# Nanobody substitutions against a Magnetobacterium single-stranded DNA-binding protein

The site on this Magnetobacterium single-stranded DNA-binding protein posed a problem of mixed chemistry: an acidic loop lay beside a partly hydrophobic strand and a helix carrying both charges. A nanobody had to accommodate all three. Structures and effects on binding were computed, and nothing was measured experimentally.

Target sequence: MYNRVTLAGYITHPPDFRLVDDDKSVVTLRLAVNSFEEVLFIDVVAFDKQAESCHKYLDKGSPILVEGRLKESTWEYEGQKKTKVQCIASKVVFLPRSGAKPELEEPF

Starting nanobody: QVQLQESGGGLVQAGGSLRLSCAASGNNFGDYIFGWYRQAPGKEREFVAGIFDTVTQYADSVKGRFTISRDNAKNTVYLQMNSLKPEDTAVYYCAARYLMQSEKYWGQGTQVTVSS

Numbering ran sequentially along each chain, with no antibody scheme. Initially, the binder's Y37, F47, R97 and K104 engaged the target's acidic loop, CDR2 lay along the strand, and CDR1 and CDR3 met the helix. Each step made substitutions in the template, the best design up to that point.

## Step 1: M100T/S102Y/K104H

Predicted binding strength for M100T/S102Y/K104H was far lower than for the template. In CDR3, M100 had packed against target E52, S53 and Y57, S102 had hydrogen-bonded to target K49, and K104 had formed salt bridges with target D22 and D23. The variant could not be placed reliably. Lost packing, added bulk or reduced positive charge could each have contributed.

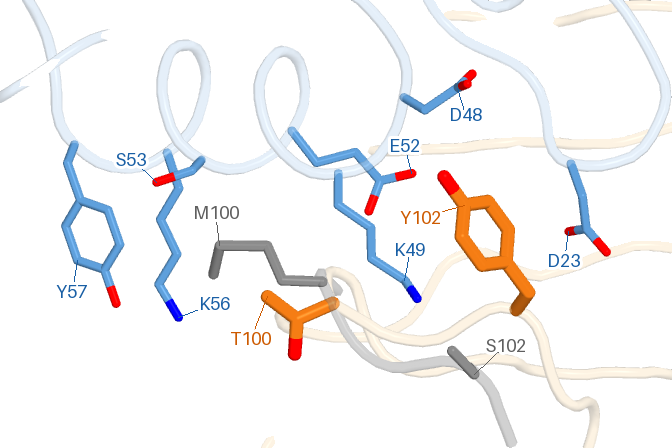
M100T/S102Y laid onto the earlier pose near target K49, E52, S53 and Y57, with old side chains gray, new ones orange and target residues blue. Each close-up shows one of several predicted models, with close polar atoms joined by dashes; some don't hold up in repeat predictions, and the text doesn't count them.

## Step 2: F52W/V55L/M100W

With F52W/V55L/M100W, modelled binding suffered severely. In CDR2, F52 had rested on target F17 and H55, and V55 on target R18 and L19. No dependable pose emerged. All three substitutions enlarged a contacting side chain, suggesting crowding, although none was tested alone.

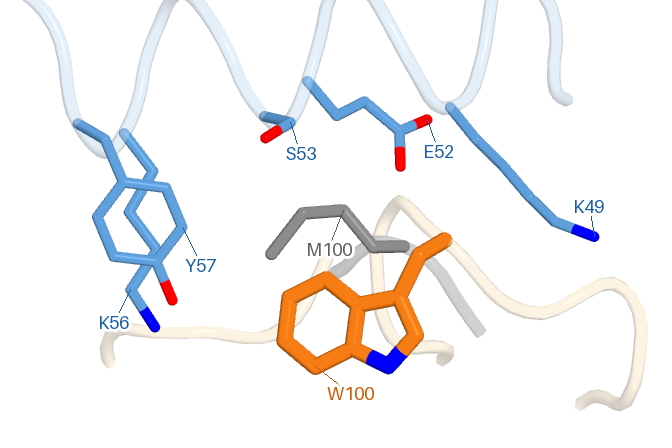
M100W laid onto the earlier pose near target E52, S53 and Y57.

## Step 3: Q101K

Relative to the template, Q101K was predicted to favor complex formation. This CDR3 position only grazed target K49, before and after. New packing appeared elsewhere: binder I33 on target D22, binder F47 on target D21, and binder V55 on target F17. Added positive charge may have suited the acidic site, but no direct contact explained the gain. The variant became the template.

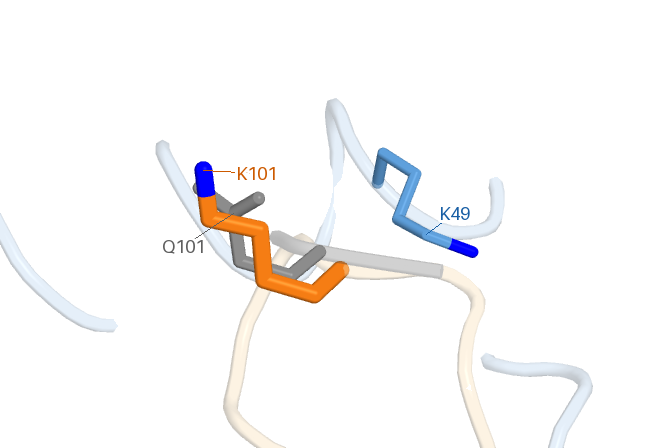
Q101K beside target K49.

## Step 4: G35S

Computed binding strength for G35S fell below that of the template. The CDR1 glycine had lain at the edge of target D22, whereas serine made no persistent contact. Binder I33 lost its packing on target D22 and E52, and binder F47 lost target D21. Even a small side chain apparently disturbed the fit around the loop.

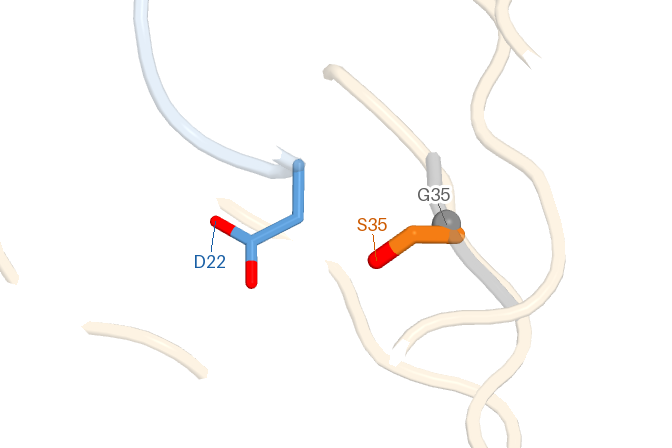
G35S beside target D22.

## Step 5: M100K

With M100K, predicted binding suffered. Lysine kept the backbone hydrogen bond to target E52 but lost methionine's packing on target E52, S53 and Y57. Gains elsewhere, including binder L99 on target Y57, did not compensate. This face of the helix appeared to prefer a nonpolar side chain to a charged one.

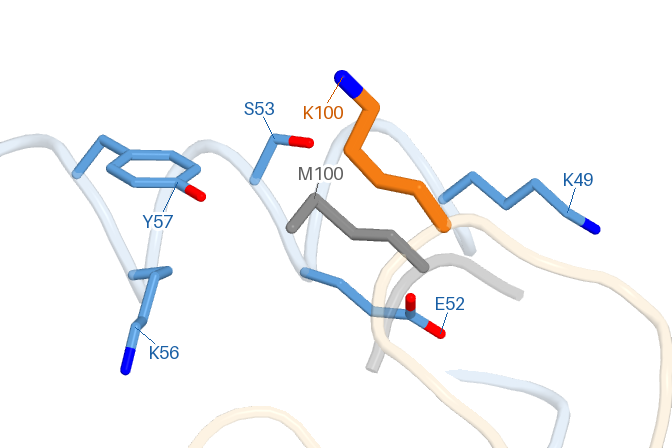
M100K near target E52, S53 and Y57.

## Step 6: N28G/G35S/Q57E

N28G/G35S/Q57E was predicted to strongly disfavor complex formation. Binder Q57 had packed on target L19 and V20 and hydrogen-bonded to the L19 backbone. The pose shifted, leaving binder E57 against target F36, binder S35 brushing that residue, and binder Y37 detached from target D22. Binder position 28 made no lasting contact in either form. G35S had been unfavorable alone, but the larger loss could not be assigned to one substitution.

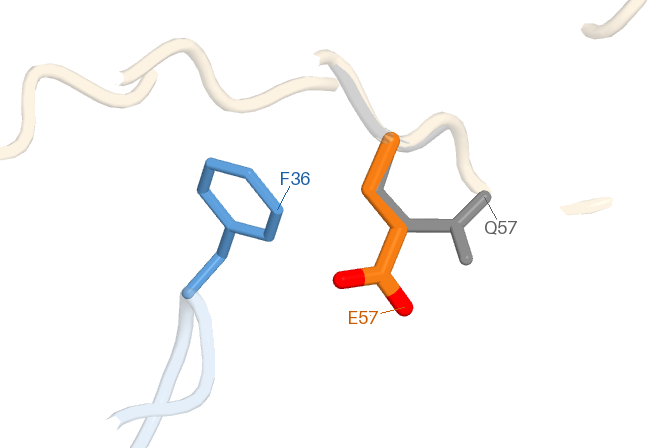
Q57E near target F36, with the old binder laid onto the new pose.

## Step 7: G35R

Modelled binding strength for G35R was lower than for the template. Unlike glycine, arginine packed on target D23 and formed a salt bridge with it. However, binder I33 lost target D22, binder F47 lost target D21, and the hydrogen bond from binder Q57 moved from the backbone of target L19 to that of D21. The charge was complementary, but accommodating the side chain seemingly cost more than it returned.

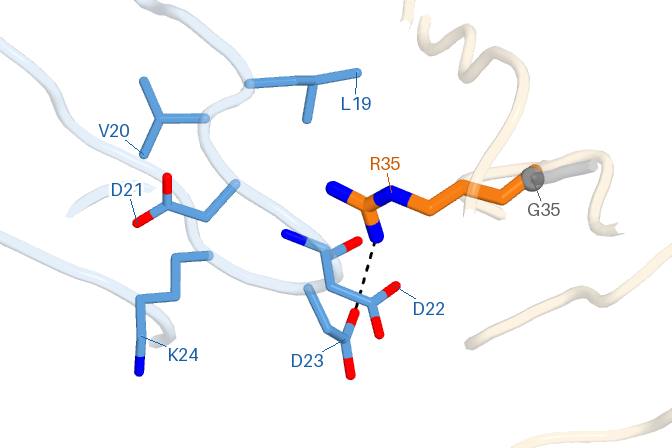
G35R beside the target's L19 to K24 segment.

## Step 8: G50R/I51F/L99Y

With G50R/I51F/L99Y, computed binding suffered heavily. Binder G50 had only skimmed target L19, whereas R50 packed on target L19 and D23 and hydrogen-bonded to the loop backbone. Binder Y99 kept leucine's packing on target E52 and K56 and added packing and a hydrogen bond with target Y57. Binder position 51 remained peripheral.

The pose shifted, however, and binder I33, F47 and V55 lost target D22, D21 and R18, respectively. The new contacts apparently came at the expense of the established fit.

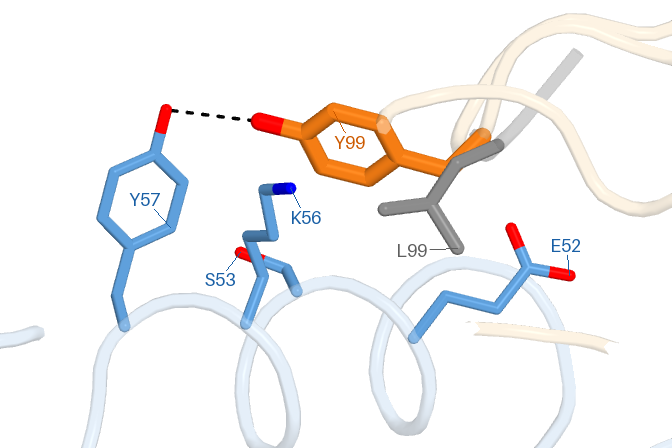
L99Y near target E52, K56 and Y57.

## Step 9: G35E

Relative to the template, G35E was predicted to greatly disfavor complex formation. Glycine had sat just within reach of target D22, and glutamate yielded no credible pose. Serine, arginine and glutamate had now all fared worse than glycine, suggesting limited room. Repulsion from target D21, D22 and D23 plausibly made glutamate the most damaging.

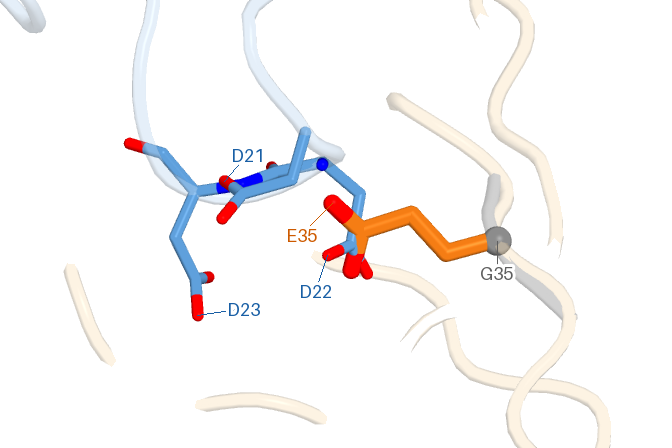
G35E laid onto the earlier pose near target D21, D22 and D23.

## Step 10: K101S

Predicted binding strength for K101S was below that of the template. Serine, like lysine, made only marginal contact with target K49. A like-charge approach between binder R97 and target K49 disappeared, which did not explain the decline. Lysine's advantage over both glutamine and serine was consistent with a longer-range electrostatic benefit.

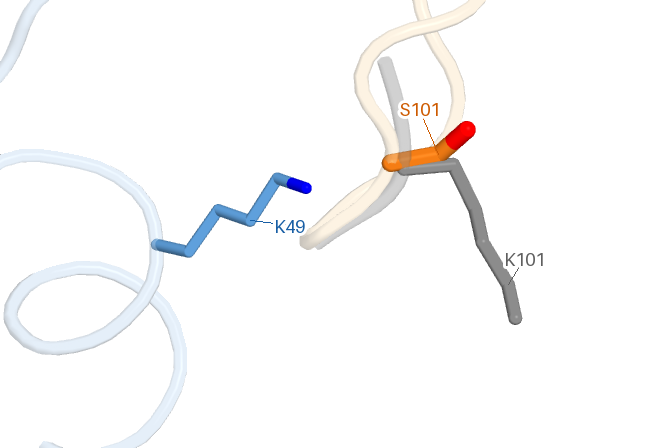
K101S beside target K49.

## Step 11: K104D

With K104D, modelled binding suffered sharply. Lysine had formed salt bridges with target D22 and D23, and the aspartate variant had no trustworthy pose. Charge reversal probably turned attraction to the acidic loop into repulsion. The loss of this lysine may also have contributed in step 1.

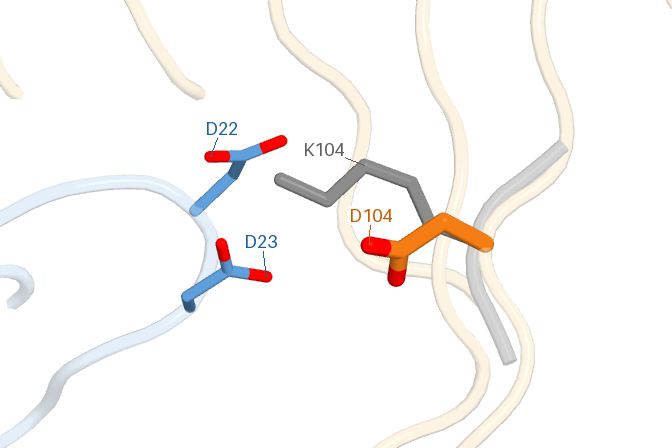
K104D laid onto the earlier pose near target D22 and D23.

## Step 12: F34M

F34M was predicted to leave complex formation essentially unaffected. Both side chains at this CDR1 position were peripheral to target D22, so exchanging one hydrophobic residue for another probably altered little at the interface. The template kept F34.

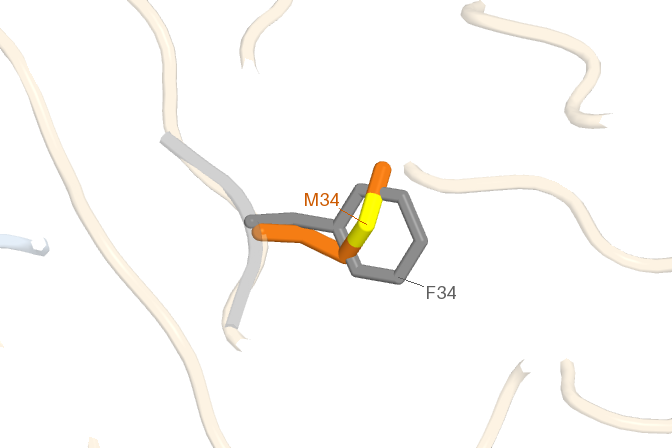
F34M, with no target residue close enough to be drawn.

## Step 13: I33L/F34M/T56G

Computed binding strength for I33L/F34M/T56G was far below that of the template. Binder I33 had packed on target D22 and E52, while binder F34 and T56 had only brushed target D22 and L19, respectively. No reliable pose was found. Since F34M alone was neutral, altered shape at position 33, extra CDR2 flexibility from glycine, or the combination was the likelier cause.

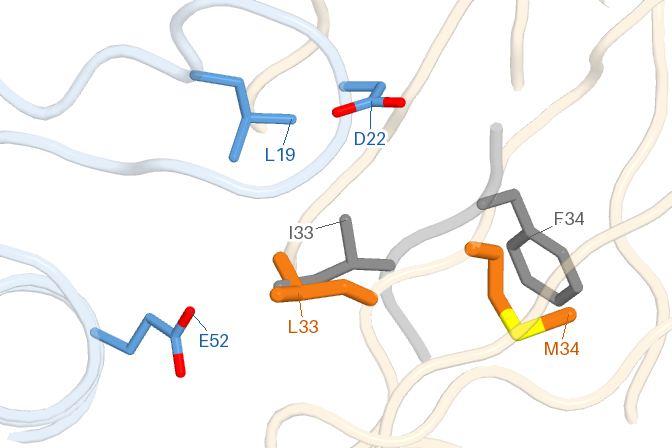
I33L/F34M near target L19, D22 and E52.

## Step 14: I51A

With I51A, predicted binding was about unchanged. Isoleucine and alanine alike made only glancing contact with target L19, suggesting that this CDR2 side chain contributed little to the interface. The template kept I51.

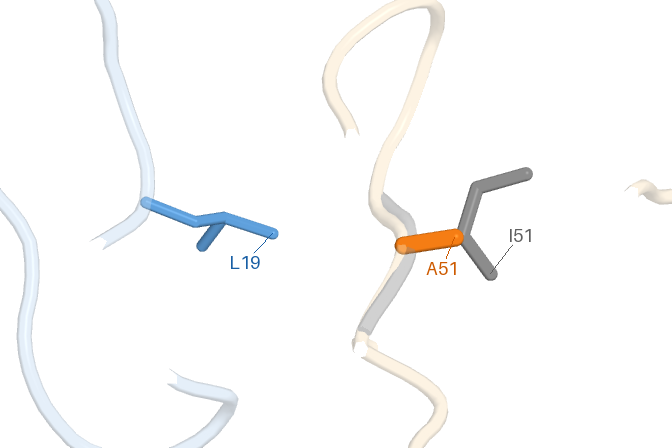
I51A beside target L19.

## Step 15: F52L/Q57E/E103L

Relative to the template, F52L/Q57E/E103L was predicted to favor complex formation. Binder L52 packed on target F17 and H55, where the template's phenylalanine had packed only on H55. Binder E57 retained packing on target L19 and V20 but lost the backbone hydrogen bond. Binder position 103 had no stable contact before or after. Binder I33 gained target L19 and lost target E52, while binder L99 lost target K56.

Leucine may have fitted the strand better, and removing E103 offset the new negative charge, but no substitution could be credited individually. Q57E, also present in step 6, was evidently tolerable in this context. The variant became the template.

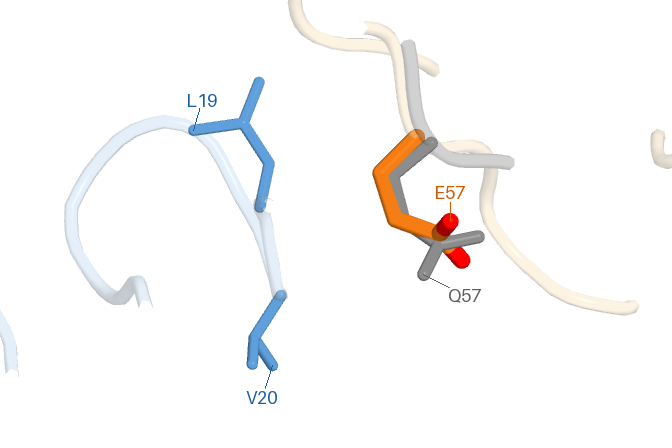
Q57E beside target L19 and V20.

## Step 16: F34G/R97H/S102R

Modelled binding strength for F34G/R97H/S102R was much lower than for the template. Binder R97 had formed salt bridges with target D23 and E52 and hydrogen-bonded to the D22 backbone, and binder S102 had hydrogen-bonded to target K49. The variant could not be positioned with confidence. Histidine lacks arginine's reach and dependable charge, R102 could have repelled target K49, and glycine at binder position 34 may have loosened the fold. These effects were not separated.

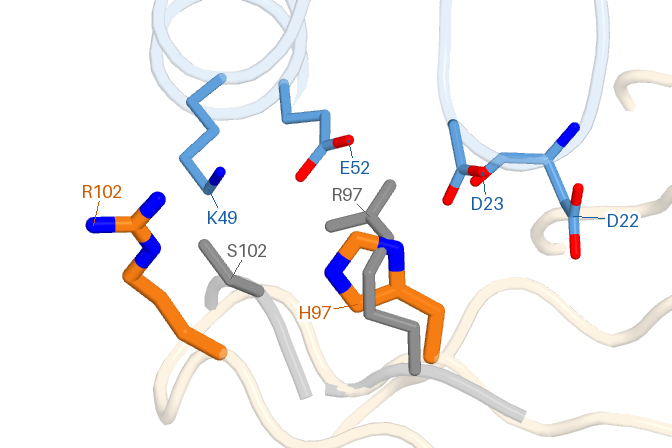
R97H/S102R laid onto the earlier pose near target D22, D23, K49 and E52.

## The resulting design

The best design carried F52L/Q57E/Q101K/E103L. Its predicted binding was far better than that of the starting nanobody, and its interface was modelled with confidence.

Final sequence: QVQLQESGGGLVQAGGSLRLSCAASGNNFGDYIFGWYRQAPGKEREFVAGILDTVTEYADSVKGRFTISRDNAKNTVYLQMNSLKPEDTAVYYCAARYLMKSLKYWGQGTQVTVSS

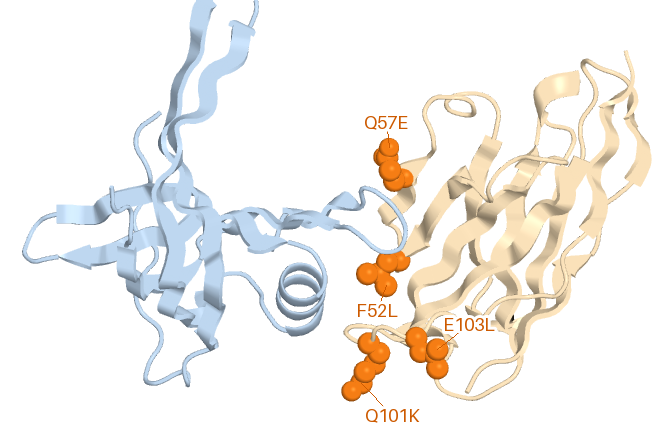
The final complex, with the target pale blue, the binder pale orange and side chains that differ from the start as orange spheres.

## What the predictions favored

At the target's acidic loop, the predictions favored positive side chains: binder K104 paired with target D22 and D23, and binder R97 linked target D23 to E52 on the helix. Binder I33, Y37 and F47 packed around the loop, with Y37 also hydrogen-bonding to it. Glycine was preferred at binder position 35, and lysine at 101 despite its minimal contact.

Along the target's F17 to V20 stretch, the best design used modest aliphatic side chains, L52 and V55, with further packing from E57. On the helix, the predictions favored nonpolar M100 against target S53 and Y57, alongside binder L99. Binder D31, D53 and S102 supplied polar partners for target K56, H55 and K49, respectively, although their individual contributions were not isolated.

The predictions argued against acidic residues facing the loop, added bulk at binder position 35, lysine at 100, and enlarging several interface residues at once. New salt bridges or hydrogen bonds brought no predicted benefit when the existing packing around the loop was lost.